# Heavy- and light-chain mutations in an antibody Fv against a Planctomycetia plasmid stabilization system protein

## Starting design and binding site

The target was a plasmid stabilization system protein from Planctomycetia, possibly one domain of it. The binder was an antibody Fv, a paired heavy and light variable domain. Structures and outcomes alike were computed, and no experiment has tested them.

Target sequence: MGLQLRILPRAEHDAQAINDYLYQRTAEGAQRWWLAFEAAVALAAELPQACGLAPEGEATPFEVRQFLFKTRRGRTYRGLFVTVGDELRVLRVRGPGQPPLSEDELA

Starting binder sequence: VH: QVQLKESGPGLVQPSQTLSLTCTVSGFSLTILSVNWVRQATGRGLEWMGGVFYDGELSYNSALKSRLTITRDTSKSQVFLKMHSLQSEDTATYYCARPLRLLRDSRWILAAWGQGTTVTVSS VL: DIQMTQSPASLSASLGETVTIECRASEDIDGKLAWYQQKPGKSPQLLIYNAKVLNTGVPSRFSGSGSGTQYSLKINSLQSEDVASYFCQHSYSTPSTFGGGTKLELK

Predicted structure:
């Protein structure tokens, strides 16, 4: 049922950049962000079809889904993923208000 | 909160095989990496090996010939087996998880079990 | 394998003093250095990672510095709860290795 998670290099870089930004505000906020991210990606790997379609998929020939997560303060983040065989591949992690990515930015 | 707990025999004889279990609670092993580290009394820490969340194994080359790490994700357990024990294998054995589920932080060990002491005595 | 050399092996200091512990890597580790505190009878606890980033909950009197092959842990205004052994570790490559430790005691 659950898929094997793979966080791809661009997504790792995105997550680190978001966390570095949040850490400049507070270490506790950055830690809460990591916990929320990890919980959300775990749930997506268990139930990928419960995750909605990402708007980025409209510009691509393949289905792109997203998992949403937020900290207690209501800022919503998105993890963009595809499923390939028995793998869930996280392509990118997006901050609040960031515009949809082009196909080049997904690969 | 992620918690890790080591279990296994406290006393083993030379040449026997050590079998240790790390039981993890709070998160799934499908998104959690686990490392094994040991510490002989009064000495430094030695990274032994680990299993990344995707199942990729890594071993310290000094131990690789006699060390096997496996896991059972449905039981939330990671196993360490080490053959051909000698007295210098007497140590406290820890399992620990990395700071994050990112590849470049997989050896930064943020949460440690309490450790289990193994004595190899003839 | 990258060898980590820690100095001093032990030191004694008074409450309120500033102490520095050194760690040298046998080759450039690109800032991939962590510091751990181990109180007697307890497991190690992560203090600092990536040379200078404080782990969540670590008091600000702890700081890390360095680059390349040379790194330091500084404790400002030593407190009684800081009595422990301290270990550095590179997180640069396999095998990850630890320094030999520094035992810190109060005078």
């Amino acid at each position: 049922m659950g898929l094997q998670l793979r966080i791809l290099p661009r997504a790792e870089h995105d997550a680190q950049a978001i966390n570095d930004y949040l850490y400049q505000r507070t270490a506790e906020g950055a830690q809460r962000w990591w916990l929320a991210f990890e919980a959300a990606v775990a749930l997506a790997a268990e139930l990928p079809q419960a995750c909605g379609l990402a708007p980025e998929g409209e510009a691509t020939p393949f289905e792109v889904r997203q998992f949403l997560f937020k900290t207690r303060r209501g800022r919503t983040y998105r993890g963009l993923f595809v499923t390939v065989g028995d793998e869930l591949r996280v392509l990118r992690v997006r901050g609040p208000g960031q515009p949809p990515l082009s196909e080049d930015e997904l690969a | 909160q992620v918690q890790l707990k080591e279990s296994g025999p406290g006393l083993v004889q030379p040449s026997q095989t050590l079998s240790l279990t790390c039981t993890v609670s709070g998160f799934s092993l499908t998104i959690l990496s686990v490392n094994w580290v040991r510490q002989a009394t009064g000495r430094g820490l030695e990274w032994m090996g680990g299993v990344f969340y995707d199942g990729e194994l890594s071993y310290n080359s000094a131990l690789k010939s006699r060390l096997t790490i496996t896991r059972d994700t449905s039981k939330s357990q990671v196993f360490l087996k080490m053959h051909s024990l000698q007295s210098e294998d007497t140590a406290t054995y820890y399992c620990a998880r990395p700071l994050r589920l990112l590849r470049d932080s997989r050896w930064i060990l943020a949460a440690w079990g309490q450790g289990t002491t193994v004595t190899v005595s003839s | 394998d990258i060898q980590m050399t820690q100095s001093p092996a032990s030191l004694s200091a008074s409450l309120g003093e500033t102490v520095t512990i050194e760690c040298r890597a046998s080759e450039d580790i690109d800032g991939k250095l962590a510091w751990y505190q181990q109180k007697p009878g307890k497991s190690p606890q992560l203090l600092i990672y990536n040379a200078k980033v404080l782990n969540t909950g670590v008091p600000s009197r702890f700081s890390g510095s360095g680059s390349g092959t040379q790194y330091s842990l500084k404790i400002n205004s030593l407190q009684s709860e800081d009595v422990a052994s301290y270990f550095c570790q590179h997180s640069y490559s396999t095998p990850s290795t630890f320094g030999g430790g520094t035992k810190l005691e109060l005078k």

Residues are numbered sequentially along each chain as shown, not by an antibody scheme.

The starting Fv sat on the target's N-terminal segment (M1 to I7) and on faces of nearby helices, from E12 to Y23 and from A27 to A42. Heavy CDR-H3 supplied most of the modelled contacts. L101 lay against target I7 and E38 and made a backbone hydrogen bond to E38, L102 sat against E12 and W34, R100 covered W34, and the backbone of R103 bonded to E12. Heavy D104 lay near E12, two negative charges close together. In CDR-H1, I31 touched L5 and A42. In CDR-H2, Y53 rested on L5 and its side chain hydrogen-bonded to the backbone of I7, while D54 formed a salt bridge with R6. The light chain contributed V53 and L54 of CDR-L2, both at target Y23.

This design was the first reference. Each candidate was compared with the reference of the moment, and replaced it only where stated.

## Heavy L101Y with light L54N

The candidate carrying heavy L101Y and light L54N was predicted to be a much poorer binder than the reference, which was kept. In the reference, heavy L101 filled a greasy spot beside target I7 and also held E38 through its backbone, while light L54 used its backbone to hold Y23. The mutated complex had no pose that could be trusted, so no replacement contacts can be described. Both mutations introduced polarity, and tyrosine is also larger than leucine; either change may have disturbed the fit, but the pair cannot be separated.

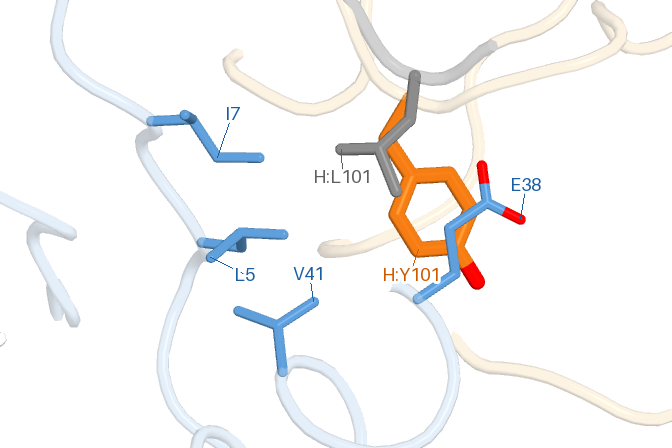
Heavy L101Y, with the old side chain in gray, the new one in orange and target residues L5, I7, E38 and V41 in blue. Only one of the repeated predictions is pictured each time, with dashes for its possible hydrogen bonds; the description keeps to bonds found in a majority of the models.

## Heavy S105F

With heavy S105F, the binder's hold on the target was predicted to be stronger, and this candidate became the new reference. Residue 105 lies late in CDR-H3. Its serine had made no lasting contact with the target, whereas phenylalanine lay against target Q16. A likely reason is size: the larger side chain could cover a surface that serine left open.

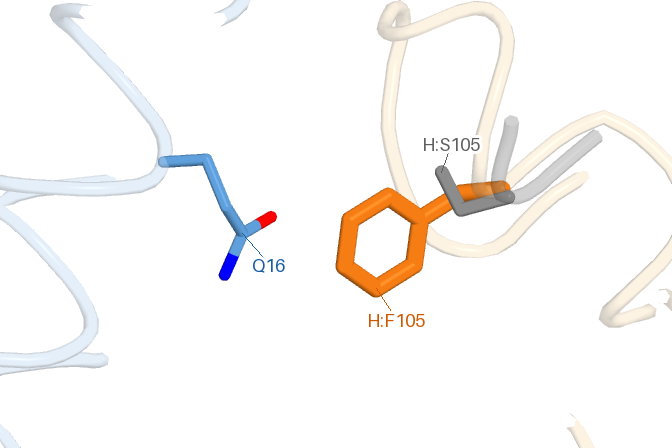
Heavy S105F beside target Q16.

## Heavy Y53F with heavy L102F

Carrying heavy Y53F and heavy L102F, the binder was predicted to bind far worse than the reference, so neither mutation was carried forward. At CDR-H2, F53 still touched target L5 and kept a backbone hydrogen bond to Q4, but without tyrosine's hydroxyl it lost the side-chain bond to the backbone of I7. At CDR-H3, F102 touched more of the target than leucine had, adding I7, A15 and F37 to E12 and W34. Yet the neighboring R103 lost its backbone bond to E12. The bulkier ring may have shifted the loop, although the two mutations were not tested apart. More contact, in any case, did not bring a better prediction.

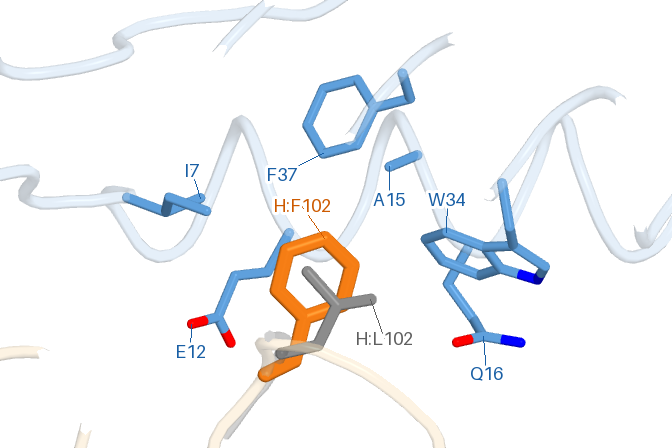
Heavy L102F among target residues I7, E12, A15, Q16, W34 and F37.

## Heavy T30R

For heavy T30R, binding to the target was predicted to hold about steady, and the reference stayed as it was. Position 30, in CDR-H1, kept its backbone hydrogen bond to target Q4. The new arginine also formed a salt bridge with target E46. Opposite charges attract, but pairing them means stripping water from both, which may be why the added bridge brought no clear gain.

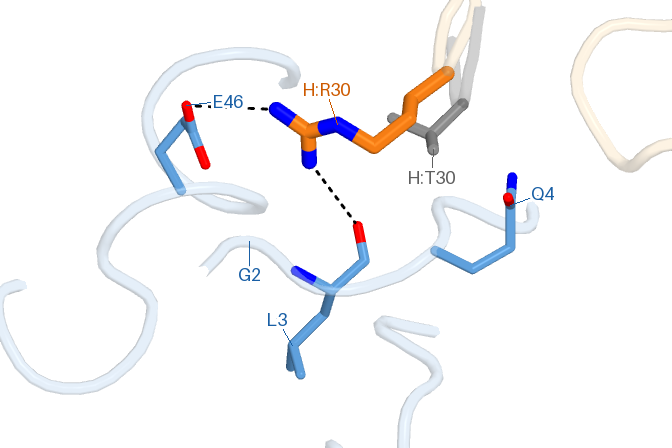
Heavy T30R near target residues G2, L3, Q4 and E46.

## Light V53T

The prediction for light V53T was that it left binding about unchanged, and the reference was retained. Valine and threonine are similar in size, and both lay against target Y23 from CDR-L2. That likeness probably explains the result: a modest side chain sufficed here, whether or not it carried a hydroxyl.

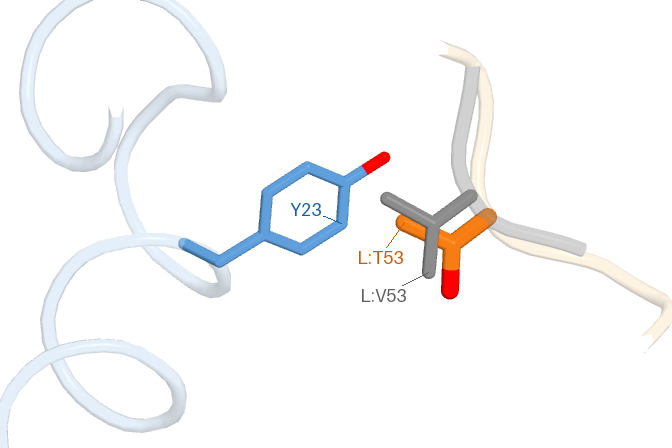
Light V53T against target Y23.

## Heavy Y53I

The candidate with heavy Y53I was predicted to be a poorer binder than the reference, and it was set aside. Isoleucine kept the greasy contact with target L5 but could not replace the tyrosine side chain's hydrogen bond to the backbone of I7. Two backbone bonds to target Q4, from heavy positions 53 and 30, were absent as well. Here the mutation stood alone, so the drop belongs to position 53. The loss of tyrosine's polar group is the likeliest reason.

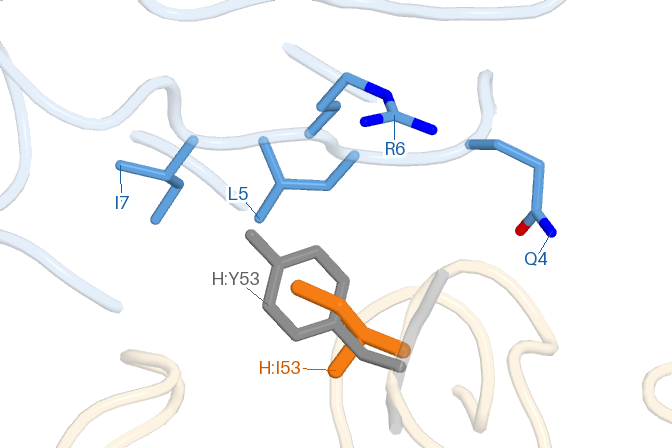
Heavy Y53I near target residues Q4, L5, R6 and I7.

## Heavy L99W with heavy R100W

With heavy L99W and heavy R100W together, the binder's hold on the target was predicted to be far weaker, and the reference was unchanged. Before mutation, L99 only grazed target W34 and E38, while R100 lay across W34. No dependable pose emerged for the double mutant. Two adjacent tryptophans add much bulk to CDR-H3, and crowding is a plausible cause, though the contacts cannot confirm it or show which position mattered more.

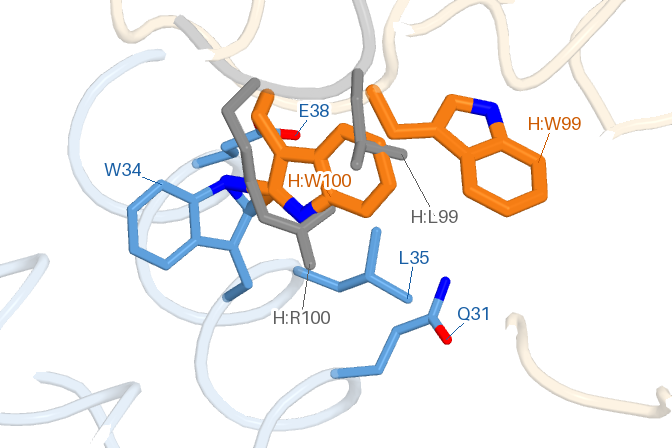
Heavy L99W and R100W near target residues Q31, W34, L35 and E38.

## Heavy R100H with light V53T

Carrying heavy R100H and light V53T, the binder was predicted to bind better than the reference, and both mutations were carried forward. Heavy H100 still lay against target W34, and light T53 still met Y23. The backbone of light L54 gained a hydrogen bond to Y23, while that of heavy T30 lost its bond to Q4. Because V53T alone had made little difference on this same background, the gain probably came mainly from R100H. Histidine is smaller than arginine or tryptophan, so it may have covered W34 with less crowding.

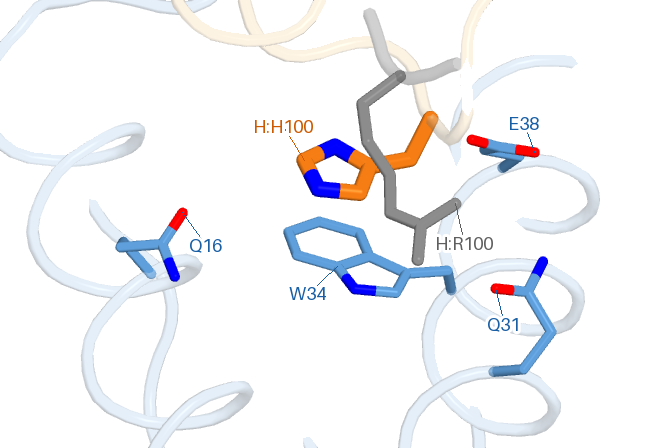
Heavy R100H near target residues Q16, Q31, W34 and E38.

## Heavy W107Y

For heavy W107Y, binding to the target was predicted to be lower, and the reference was kept. Neither tryptophan nor tyrosine at this CDR-H3 position made a lasting contact with the target, so the contacts do not explain the decline. An indirect effect through the shape of the loop is possible: tyrosine is smaller than tryptophan and could support its surroundings less well.

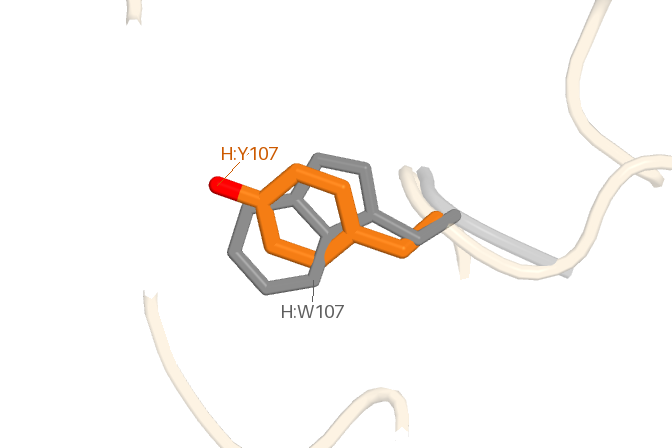
Heavy W107Y, with no target residue close enough to be drawn.

## Heavy T30R with heavy L99P

The prediction for heavy T30R with heavy L99P was that the pair strengthened binding by a large margin, and this candidate became the new reference. In CDR-H1, T30 had only brushed target Q4 and L5; R30 now hydrogen-bonded through its side chain to the backbones of G2 and L3. In CDR-H3, P99 made only slight contact with Q31 and E38, little more than leucine had. T30R alone had been neutral on an earlier background, so arginine by itself is not an obvious explanation. Proline restricts a backbone's freedom and may have steadied the loop, but the pair was not separated here.

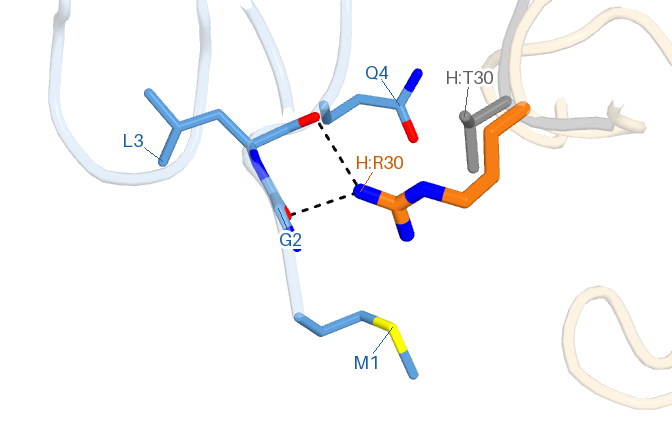
Heavy T30R near target residues M1, G2, L3 and Q4.

## Heavy L102E with heavy R103A

The candidate with heavy L102E and heavy R103A was predicted to be a far poorer binder than the reference, which stood. L102 had been nested among target E12, A15 and W34, and the backbone of R103 had held E12. The mutant's pose was too uncertain for its contacts to be read. Replacing a greasy leucine with a negative glutamate beside the negative E12 probably invited repulsion, though the contribution of R103A remains unknown.

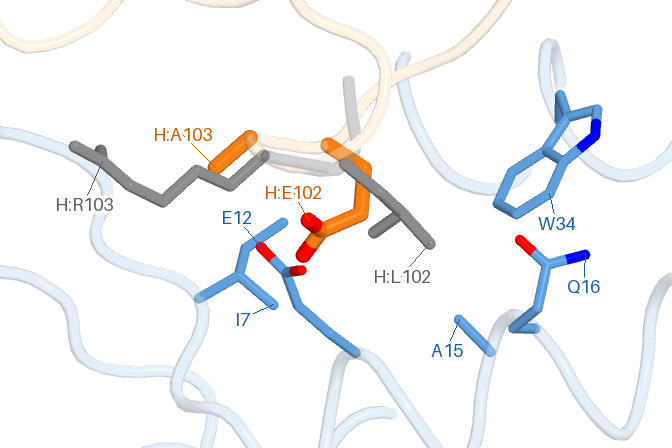
Heavy L102E and R103A, laid onto the earlier design's pose, near target residues I7, E12, A15, Q16 and W34.

## Heavy Y53D with light T53S

With heavy Y53D and light T53S, the binder's hold on the target was predicted to be much weaker, and neither mutation was kept. Heavy Y53 had combined contact with target L5 and a side-chain bond to the backbone of I7, while light T53 had rested against Y23. No reliable pose was found for the pair. Aspartate is small and charged, a poor substitute for an aromatic ring beside L5, which may account for much of the loss. The share due to T53S cannot be told.

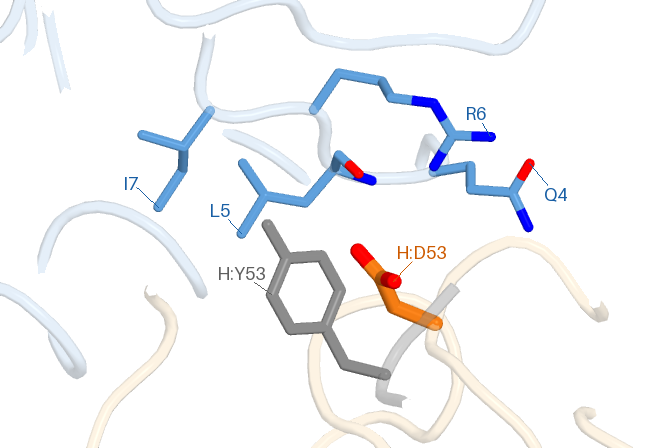
Heavy Y53D near target residues Q4, L5, R6 and I7.

## Light K52L

Carrying light K52L, the binder was predicted to bind about as well as the reference, which was left in place. Lysine and leucine at this CDR-L2 position each made only glancing contact with target Y23. With so little contact at stake, exchanging a charged side chain for a greasy one probably had little to act on.

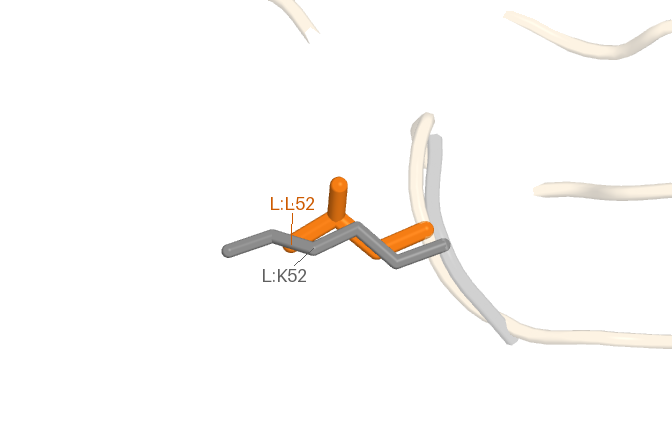
Light K52L, with no target residue close enough to be drawn.

## Heavy P99L with heavy L101I

For heavy P99L with heavy L101I, binding to the target was predicted to be lower, and the reference was retained. I101 preserved the contacts with target I7, F37 and E38, added W34, and kept the backbone bond to E38. L99 lost proline's slight touch on Q31 and E38. Since position 101 lost no listed contact, the return from proline to a more flexible residue may have contributed, but isoleucine's different shape could also have done so.

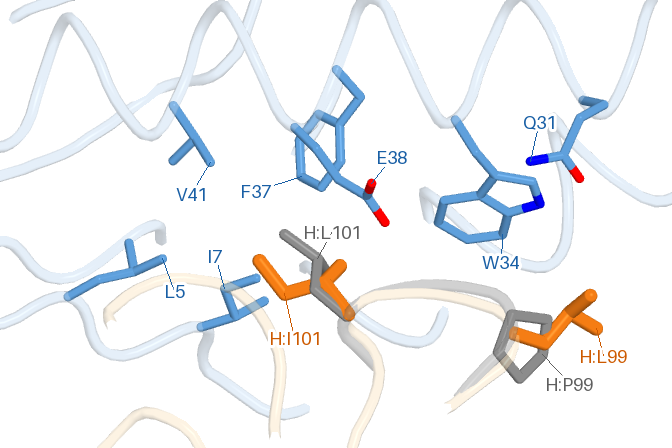
Heavy P99L and L101I near target residues L5, I7, Q31, W34, F37, E38 and V41.

## Heavy I31K with heavy F105Y

The prediction for heavy I31K with heavy F105Y was that they weakened binding severely, and the reference did not change. K31 kept contact with target A42 and gained a salt bridge with E46, but lost I31's contact with E38. Y105 stayed on Q16, adding a hydrogen bond to it and contact with W34. Elsewhere in CDR-H3, H100 gained a hydrogen bond to W34, L101 lost F37, and L102 exchanged A15 for I7. One possible reason is that charged lysine suited this partly greasy site less well than isoleucine. The new polar bonds did not offset the predicted loss, and the two mutations remain entangled.

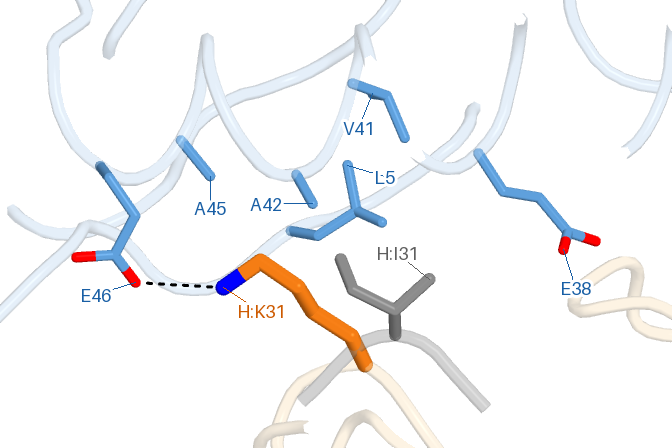
Heavy I31K near target residues L5, E38, V41, A42, A45 and E46.

## Heavy L101F with heavy D104R

The candidate carrying heavy L101F and heavy D104R was predicted to be a far poorer binder than the reference, so both mutations were dropped. R104 replaced a slight touch on target E12 with a salt bridge and also reached Q16. F101 kept I7, F37 and E38 and added V41, but its backbone bond to E38 disappeared. Nearby, H100 gained a hydrogen bond to W34, L102 moved from A15 to I7, and F105 left Q16 for W34. The larger phenylalanine may have displaced the loop, outweighing a favorable charge pair, though the mutations were not tested singly.

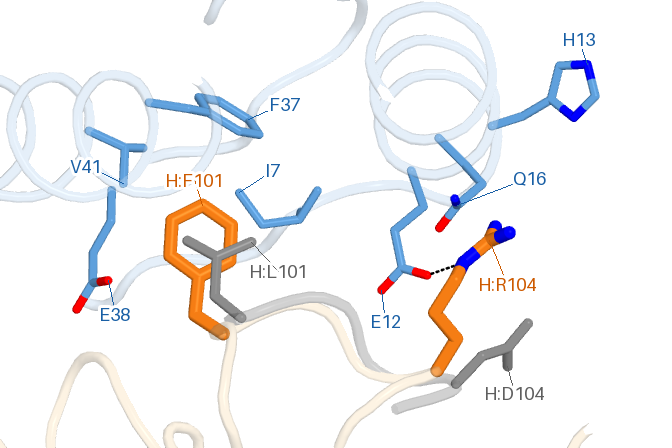
Heavy L101F and D104R near target residues I7, E12, H13, Q16, F37, E38 and V41.

## Heavy R30T with heavy F52L

With heavy R30T and heavy F52L, the binder's hold on the target was predicted to be about unchanged, and the reference was kept. T30 gave up arginine's side-chain bonds to the backbones of G2 and L3, leaving a faint contact with L5. Position 52, in CDR-H2, had no lasting target contact before or after. The bonds from R30 may therefore have been worth little, although an opposing effect from F52L cannot be excluded.

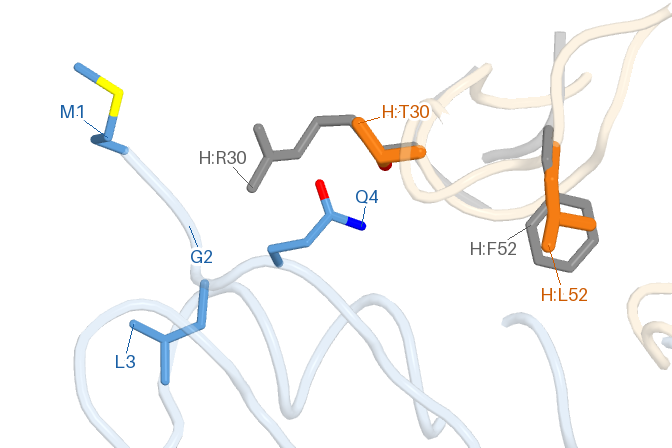
Heavy R30T and F52L near target residues M1, G2, L3 and Q4.

## Final design

The overall best was the candidate that introduced heavy T30R and L99P. Relative to the start it carried heavy T30R, L99P, R100H and S105F, plus light V53T, and it was predicted to bind far better. Its modelled interface was confident.

Final binder sequence: VH: QVQLKESGPGLVQPSQTLSLTCTVSGFSLRILSVNWVRQATGRGLEWMGGVFYDGELSYNSALKSRLTITRDTSKSQVFLKMHSLQSEDTATYYCARPPHLLRDFRWILAAWGQGTTVTVSS VL: DIQMTQSPASLSASLGETVTIECRASEDIDGKLAWYQQKPGKSPQLLIYNAKTLNTGVPSRFSGSGSGTQYSLKINSLQSEDVASYFCQHSYSTPSTFGGGTKLELK

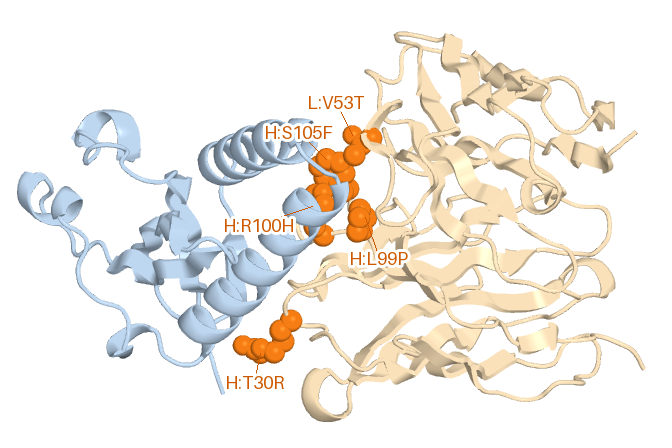
The whole final complex, with the target in pale blue, the binder in pale orange and the side chains that differ from the start as orange spheres.

## What this target wants from a binder

The predictions favor a CDR-H3 that places medium-sized greasy side chains between the target's N-terminal strand and its helices. Leucine was the best residue seen at heavy 101, near target I7, F37 and E38, and at heavy 102, near E12, A15 and W34. Every replacement there scored lower in prediction, but always alongside another mutation, so the preference is suggestive rather than isolated. The backbone bonds from heavy 101 to E38 and from heavy 103 to E12 also seem worth preserving.

Heavy 53 had the clearest requirement: tyrosine, with a ring for target L5 and a polar group for the backbone of I7. Isoleucine alone was predicted to be worse, and phenylalanine and aspartate fared badly in pairs. At heavy 105, phenylalanine against Q16 was favored over serine. At heavy 100, histidine against W34 appeared better than arginine. Proline at heavy 99 probably helped, though it was never tested alone. Tryptophan at heavy 107 was preferred despite making no lasting contact.

Some positions were tolerant. Light 53 accepted valine or threonine beside Y23, light 52 accepted lysine or leucine, and arginine at heavy 30 had no clear benefit of its own.

The predictions advise against crowding CDR-H3 with large aromatic residues, placing negative charge near E12, or trading an established greasy contact for a new salt bridge. Added contacts were a poor guide by themselves: several candidates gained them and were still predicted to bind less well.